Antibody variants against RNA-binding protein KhpA

The target is RNA-binding protein KhpA: MRDLVLWLARELVERKDGVKVEVLERDRSTVLELSVAPDDLGRVIGRGGRTAKALRTVLDAAARREGRRAVLDILD

The starting antibody Fv, numbered sequentially along each chain, is: VH: QVQLQESGPGLVKPSQTLSLTCSFSGFSLSTKGEGVGWIRQPSGKGLEWLAHIHYDDSKNYNPSLKSRLTISKDTSKNQVSLKITSVTAADTAVYFCAHLDDNINAFAYWGQGTLVTVSS VL: DIQMTQSTSSLSASVGDRVTITCRASQSIGYVLNWYQQKPGKAVKLLIYYAKLLQSGVPSRFSGSGSGTDYTLTISSLQQEDFATYFCQQSYGDVLTFGQGTKLEIK

Folding the sequences together gives this model.
Amino acid sequence: MRDLVLWLARELVERKDGVKVEVLERDRSTVLELSVAPDDLGRVIGRGGRTAKALRTVLDAAARREGRRAVLDILD
Amino acid sequence: QVQLQESGPGLVKPSQTLSLTCSFSGFSLSTKGEGVGWIRQPSGKGLEWLAHIHYDDSKNYNPSLKSRLTISKDTSKNQVSLKITSVTAADTAVYFCAHLDDNINAFAYWGQGTLVTVSS
Amino acid sequence: DIQMTQSTSSLSASVGDRVTITCRASQSIGYVLNWYQQKPGKAVKLLIYYAKLLQSGVPSRFSGSGSGTDYTLTISSLQQEDFATYFCQQSYGDVLTFGQGTKLEIK
Repeated sequence: MRDLVLWLARELVERKDGVKVEVLERDRSTVLELSVAPDDLGRVIGRGGRTAKALRTVLDAAARREGRRAVLDILD
Repeated sequence: QVQLQESGPGLVKPSQTLSLTCSFSGFSLSTKGEGVGWIRQPSGKGLEWLAHIHYDDSKNYNPSLKSRLTISKDTSKNQVSLKITSVTAADTAVYFCAHLDDNINAFAYWGQGTLVTVSS
Repeated sequence: DIQMTQSTSSLSASVGDRVTITCRASQSIGYVLNWYQQKPGKAVKLLIYYAKLLQSGVPSRFSGSGSGTDYTLTISSLQQEDFATYFCQQSYGDVLTFGQGTKLEIK
């Protein structure tokens, strides 16, 4: 799941070296904290949040295949 | 520095079409990521988003007014226009235009607003 | 449509106070939440975008927080010039909506 989010975000941004994903294990879910360069926020979030919503949908599908629940947090 | 200014008729009779123009400087609608939106505020009331248009000519309208609204741009003149058909007293408000920034999903800079009164 | 609710329409405070203004969305808006300041006779000013990021030129006493449906704007030490009306606004999806506004009055 971490490598999926990292790969997708790097394809969306200009500054690939500014992309970081931290993983926090919770009691019933995994939280992925995505960080990007400030000027790349619009590329990851998209107009009306559409890109971020798509990222969350892909992550949710991947998590279900592993029998897990995951949450994507883009801004801490 | 981004600046926007609204111009409009001041007074419009019921059932007529209200035409507004936003003239701006400090950015261009030929540049990726730029947009302009329209917001109105009736006296003593809150803000209501009306419509916005992006550099690529994509448009969004408030669905409660969508049949009456038309937004368009003239990129070479740095202008955006809004038309509202079949106006009533409920359309009396201060009308603002604002710079919509795709990177932040926000109205980054606003004009001072222009009052439009709908009265017979 | 996503409704934005600012439950407090008017708030009084003194210079130096810490002030918190709340905003609730009718559904999760994924941090795509903005705060604006409106003063009489002046253009509306963007303060905060993406719930907690400070717009350039905005004093550091302004901060934003929240997630999901619940968001707050905080002024850490209220100044005389902060007398204004504050609006939250969501940019999640195609239809944009504002909260009703909170008028901040200085005692």

All structures and binding outcomes here are computed, and only experiments could confirm them.

Round 1. What happens when the starting design, our first template, takes VH N105S in CDR-H3 and VL G93A in CDR-L3? Prediction: binding is greatly reduced, and the template stays. VH N105 hydrogen-bonds to the backbone of target G46 and G48, while VL G93 bonds backbone to backbone with G48. The variant cannot be placed reliably on the target, and neither mutation can be blamed alone.

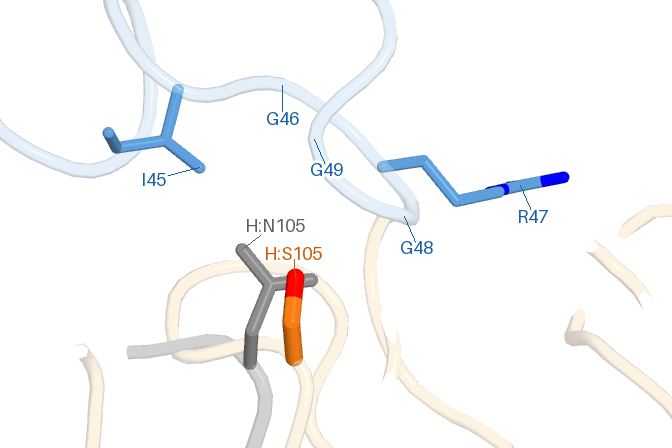
VH N105S is shown beside target I45 to G49, with the old side chain gray, the new one orange and target residues blue. In every panel, a dashed line is a polar contact in that particular model; the text follows the consensus of the predictions, so the two can differ.

Round 2. How does VL Y31I in CDR-L1 fare? Prediction: it is highly advantageous and gives the new template. Tyrosine only grazes target R56, D73 and L75, whereas isoleucine packs against L41, I45 and D76. A compact, branched hydrophobe seems to suit this largely nonpolar patch. VL Y50 also gains contact with target G42 and VL Y92 bonds to target R56, although VH S58 and N103 lose hydrogen bonds.

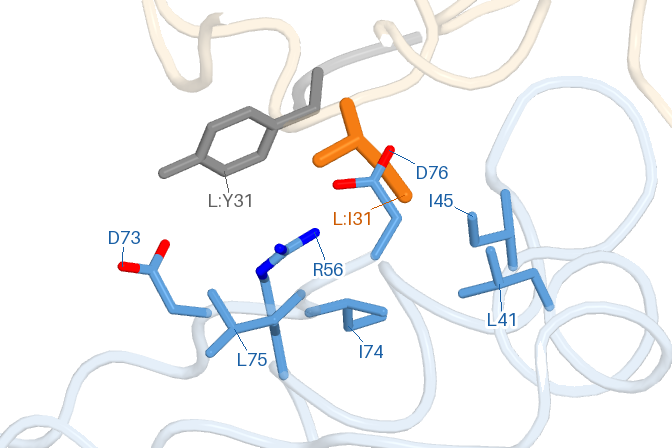
VL Y31I is shown with target L41, I45, R56 and D73 to D76.

Round 3. What does VL G93T do to this template? Prediction: binding falls sharply, so glycine stays. The backbone hydrogen bond to target G48 disappears, and threonine merely brushes G48 and K53. Neighboring VL Y92 also loses its packing against target G49, suggesting that the added side chain disturbs how the loops meet.

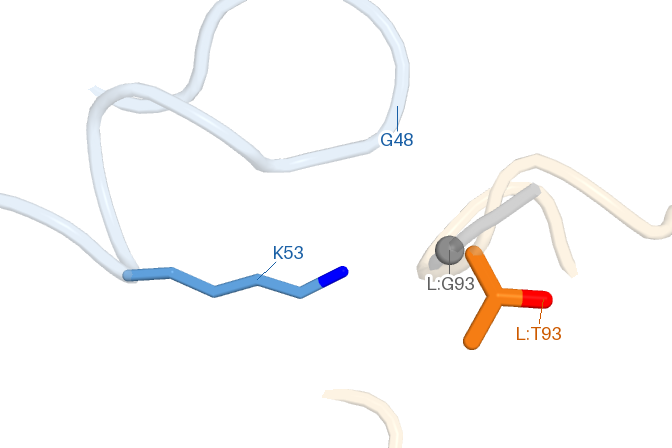
VL G93T is shown with target G48 and K53.

Round 4. What follows from VL K52H in CDR-L2? Prediction: the mutation is damaging and is dropped. Both residues pack against and hydrogen-bond to target D76, lysine to its backbone, but VL I31 now loses contact with D76. A long, positive lysine may suit this acidic chain end better than a mostly neutral histidine.

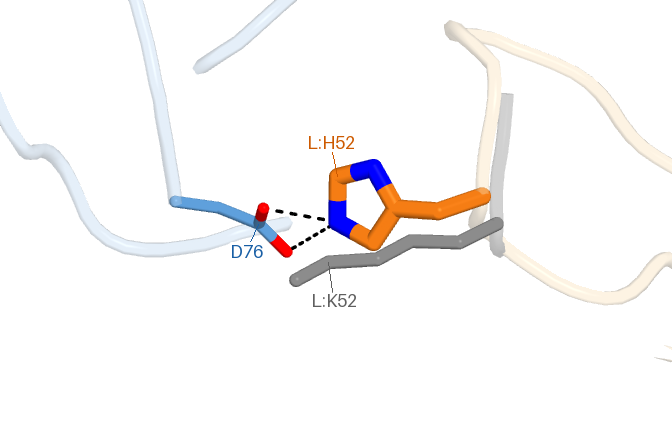
VL K52H is shown with target D76.

Round 5. And VL Y50S, in the same loop? Prediction: it is severely damaging, and tyrosine is retained. The ring lies against target L41, G42 and I45, a helical surface that serine is probably too small and polar to cover. The variant has no dependable bound model in which to check this.

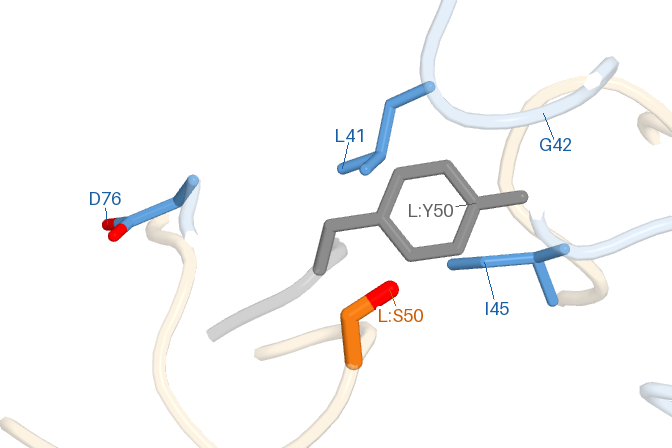
VL Y50S is shown with target L41, G42, I45 and D76.

Round 6. What is the effect of VH H54A in CDR-H2? Prediction: binding is strongly reduced, leaving the template as it is. Histidine packs against target R47 and hydrogen-bonds to it. Alanine's methyl group presumably replaces neither role, though the variant's position on the target is uncertain.

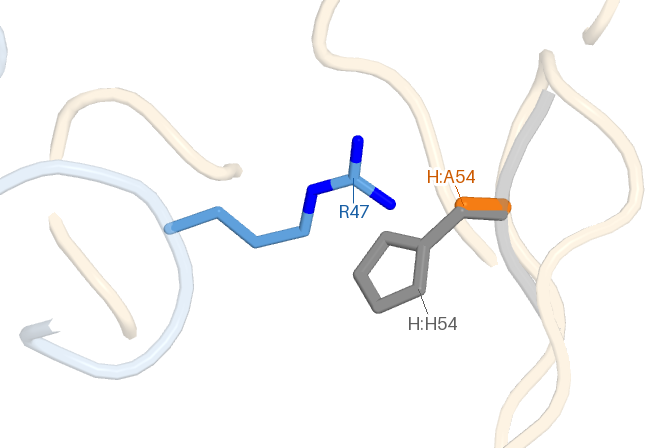
VH H54A is shown with target R47.

Round 7. How about VH S58E, further along CDR-H2? Prediction: binding is improved, and the mutation joins VL Y31I in the template. Serine scarcely reaches target R47, while glutamate forms salt bridges with R47 and R50. Its length and negative charge appear well matched to these arginines. VL I31 also picks up packing against target I74.

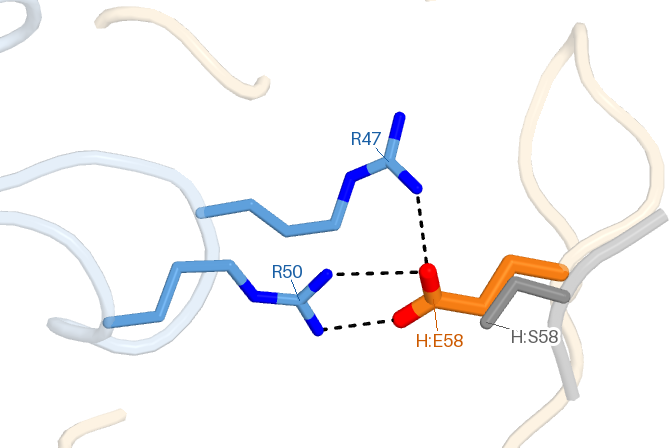
VH S58E is shown with target R47 and R50.

Round 8. What if VL I31Y is paired with VL S91Y in CDR-L3? Prediction: the pair is damaging and is set aside. VL Y91 packs against target G48, which serine only skims, but VL Y31 gives up isoleucine's packing on target I45, I74 and D76. VL Y92 also loses its bond to target R56. Round 2 makes position 31 the likely cause, while the separate effect of S91Y is unknown.

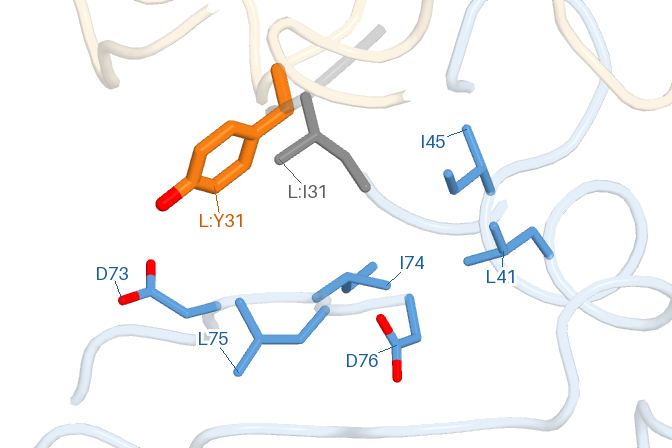
VL I31Y is shown with target L41, I45 and D73 to D76.

Round 9. What comes of VH H54R together with VH D102W in CDR-H3? Prediction: binding drops steeply, and neither is kept. Both original residues pack against target R47, and VH D102 forms a salt bridge with it. No trustworthy complex emerges for the variant. Removing a negative charge and adding a positive one beside an arginine is plausibly unfavorable, as is the extra bulk.

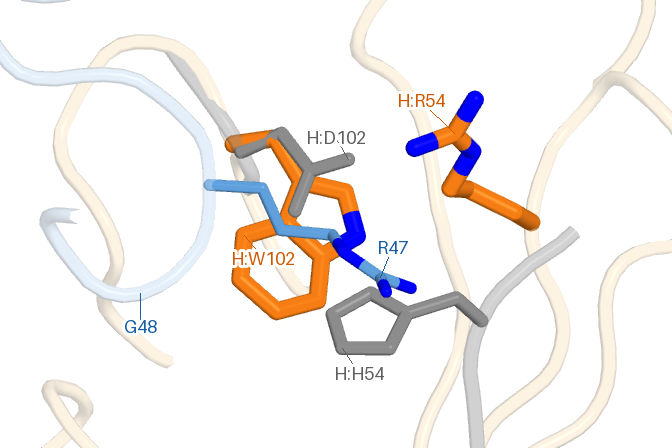
VH D102W and H54R are shown with target R47 and G48.

Round 10. How does CDR-H2 respond to VH Y55R with VH D56E? Prediction: the combination is very damaging, so the template stands. The salt bridge from VH D56 to target R47 is lost, and neither new residue holds a steady contact. VL I31 and Y92 lose some packing too. Glutamate keeps the charge, so its extra length or the new arginine beside it may be responsible.

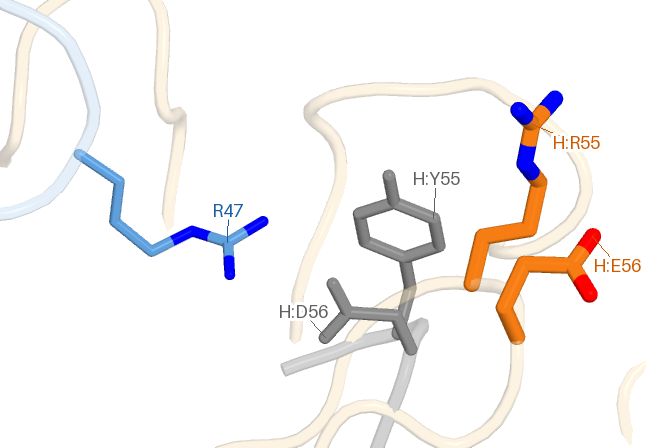
VH D56E and Y55R are shown with target R47.

Round 11. Where do VL I31M and VL G93Q lead? Prediction: binding is reduced, and both are discarded. Methionine does not maintain isoleucine's packing against target I45, I74 and D76, and glutamine lacks glycine's backbone bond to target G48. VH N105 also lets go of G48. New contacts from VH N103 to target P38, D39 and L41 apparently do not compensate.

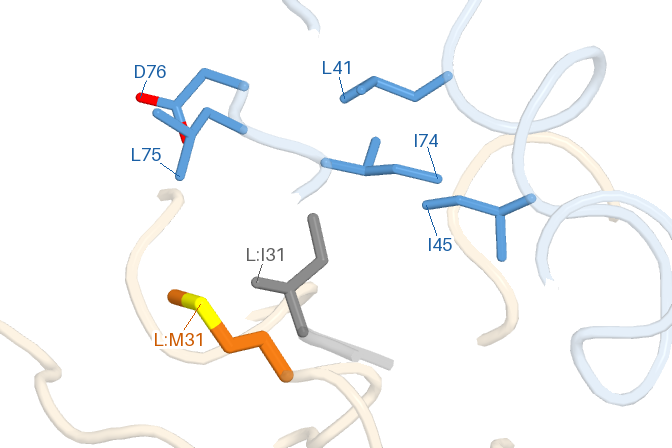
VL I31M is shown with target L41, I45 and I74 to D76.

Round 12. What does VL G93T do now that the template carries VH E58? Prediction: it is again damaging and is not adopted. The backbone bond to target G48 gives way to a glancing contact, and VL Y92 loses its contacts with target G49 and R56. VL V32 gains packing against target I45, seemingly too little to offset this.

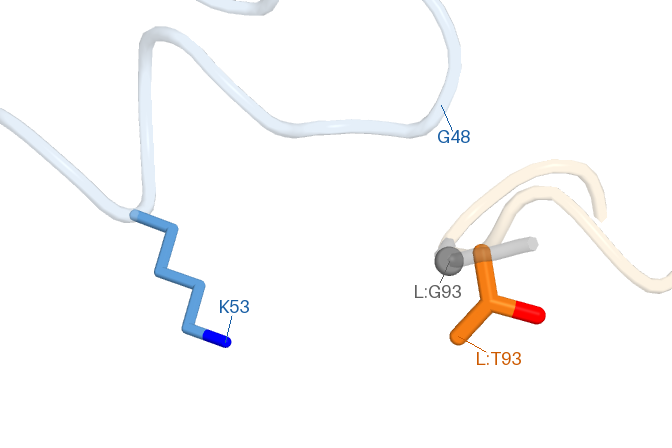
VL G93T is shown with target G48 and K53.

Round 13. What happens with VL Y92D and VL G93T together? Prediction: the pair is advantageous, and both enter the template. Tyrosine's packing on target G49 and K53 and its bond to R56 are replaced by a hydrogen bond from the VL D92 backbone to K53. Threonine still lacks the bond to target G48, while VL V32 gains target I45 and VL I31 loses target I74. Only Y92D separates this variant from round 12, so it earns the credit in this setting. Its negative charge may complement the basic target residues nearby.

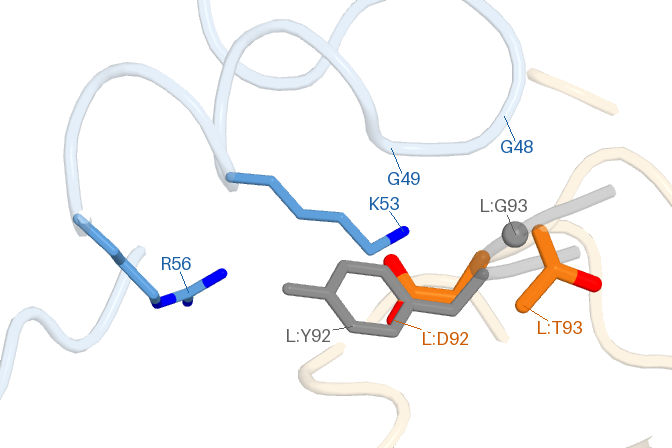
VL Y92D and G93T are shown with target G48, G49, K53 and R56.

Round 14. How does VL T93L compare? Prediction: binding is much reduced, and threonine remains. Leucine restores the backbone bond to target G48 and packs against R50 and K53, with further packing gained elsewhere. However, VL D92 loses its bond to target K53, and VL V32 leaves target I45. These mixed changes do not explain so large a drop.

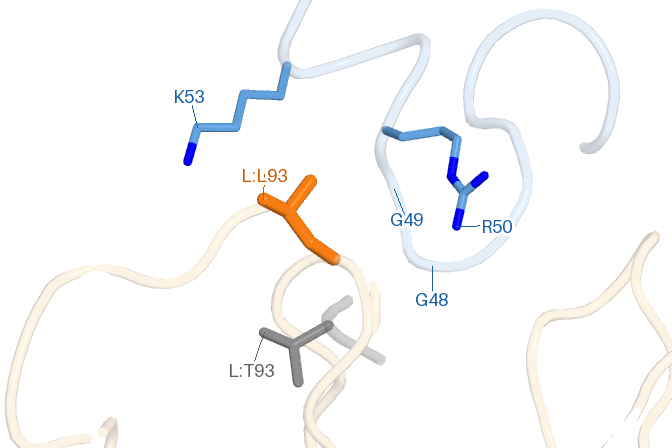
VL T93L is shown with target G48, G49, R50 and K53.

Round 15. What is the result of VH E58R? Prediction: it is heavily damaging, so glutamate stays. The template has salt bridges from this position to target R47 and R50, and an arginine would be expected to repel both. That remains an inference, since the variant finds no convincing bound arrangement.

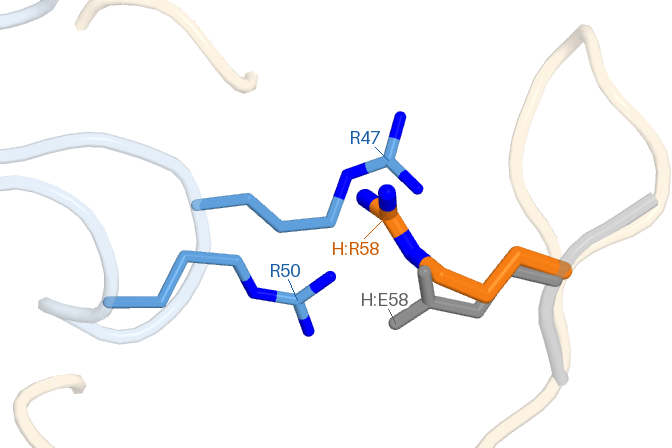
VH E58R, laid onto the template's pose, is shown with target R47 and R50.

Round 16. What about VH N103S in CDR-H3? Prediction: it is tolerated, with binding about unchanged, and the template keeps asparagine. Either residue only brushes target G42, so there seems to be little to lose here.

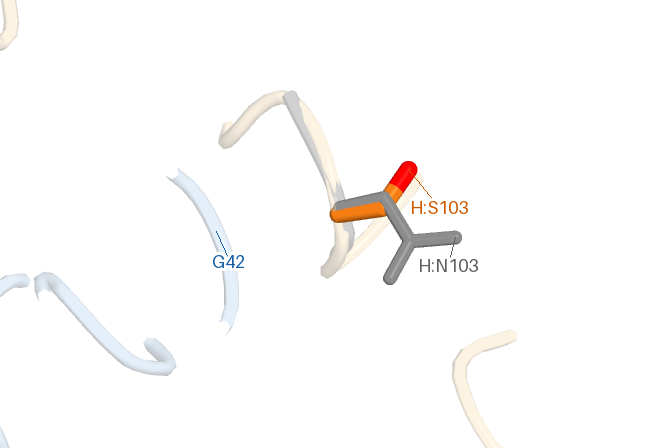
VH N103S is shown with target G42.

Round 17. How do VH N105S and VL Y50I behave together? Prediction: binding is greatly reduced, and neither is carried forward. Isoleucine preserves the packing on target L41 and I45 and adds D76, but serine loses the hydrogen bonds to the backbone of target G46 and G48. VL I31 also loses contact with target I45. Serine may be too short, which would fit round 1, but N105S is not isolated in either round.

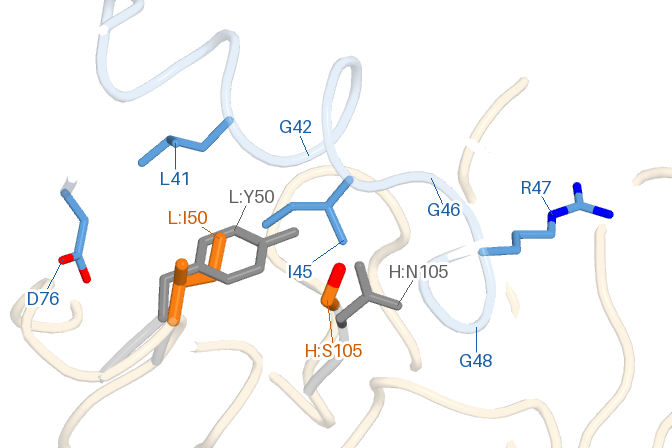
VL Y50I and VH N105S are shown with target L41, G42, I45 to G48 and D76.

Round 18. What does VH E34M in CDR-H1 do? Prediction: binding is essentially unchanged, and the template is retained. Neither side chain makes lasting contact with the target, which probably explains why removing the charge is tolerated.

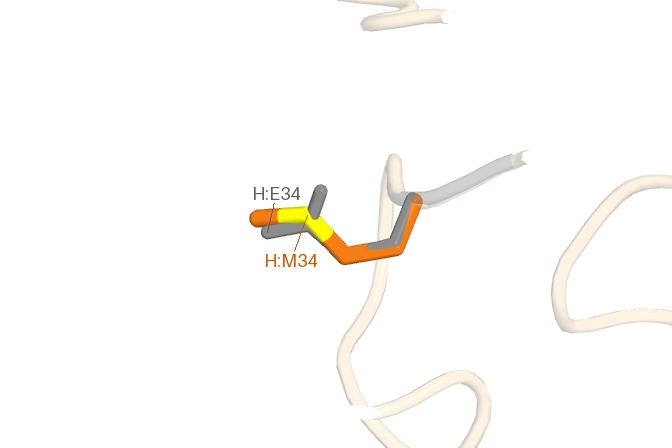
VH E34M is shown, with no target residue near enough to draw.

The best design is the template from round 13, carrying VH S58E and VL Y31I, Y92D and G93T. Its predicted binding is greatly improved over the start, and its interface is modelled with confidence. Its sequence is: VH: QVQLQESGPGLVKPSQTLSLTCSFSGFSLSTKGEGVGWIRQPSGKGLEWLAHIHYDDEKNYNPSLKSRLTISKDTSKNQVSLKITSVTAADTAVYFCAHLDDNINAFAYWGQGTLVTVSS VL: DIQMTQSTSSLSASVGDRVTITCRASQSIGIVLNWYQQKPGKAVKLLIYYAKLLQSGVPSRFSGSGSGTDYTLTISSLQQEDFATYFCQQSDTDVLTFGQGTKLEIK

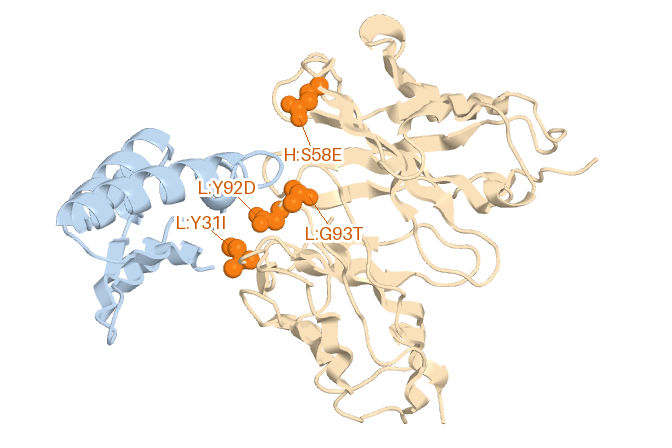
The final complex is shown with the target pale blue, the binder pale orange and side chains that differ from the start as orange spheres.

The predictions favor a binder that meets the target's arginines with acidic side chains. VH D56, E58 and D102 form salt bridges with target R47, supported by the ring of VH H54, while VH E58 and VL D94 pair with target R50. Near target K53, they favor aspartate at VL 92 when threonine follows it.

Over target L41 and I45, the models favor hydrophobic cover from a branched VL I31, a small VL V32 and an aromatic VL Y50. They also keep a positive VL K52 at target D76, and the amide of VH N105 at the backbone of target G46 and G48.

The predictions argue against positive charges around target R47, small side chains at VH 54 or VL 50, and tyrosine at VL 31. VL 93 depends on its neighbor: beside Y92, every variant replacing glycine fares worse, while beside D92, threonine is accommodated and leucine is not. Adjacent positions are therefore best judged together, and added contacts alone do not ensure better predicted binding.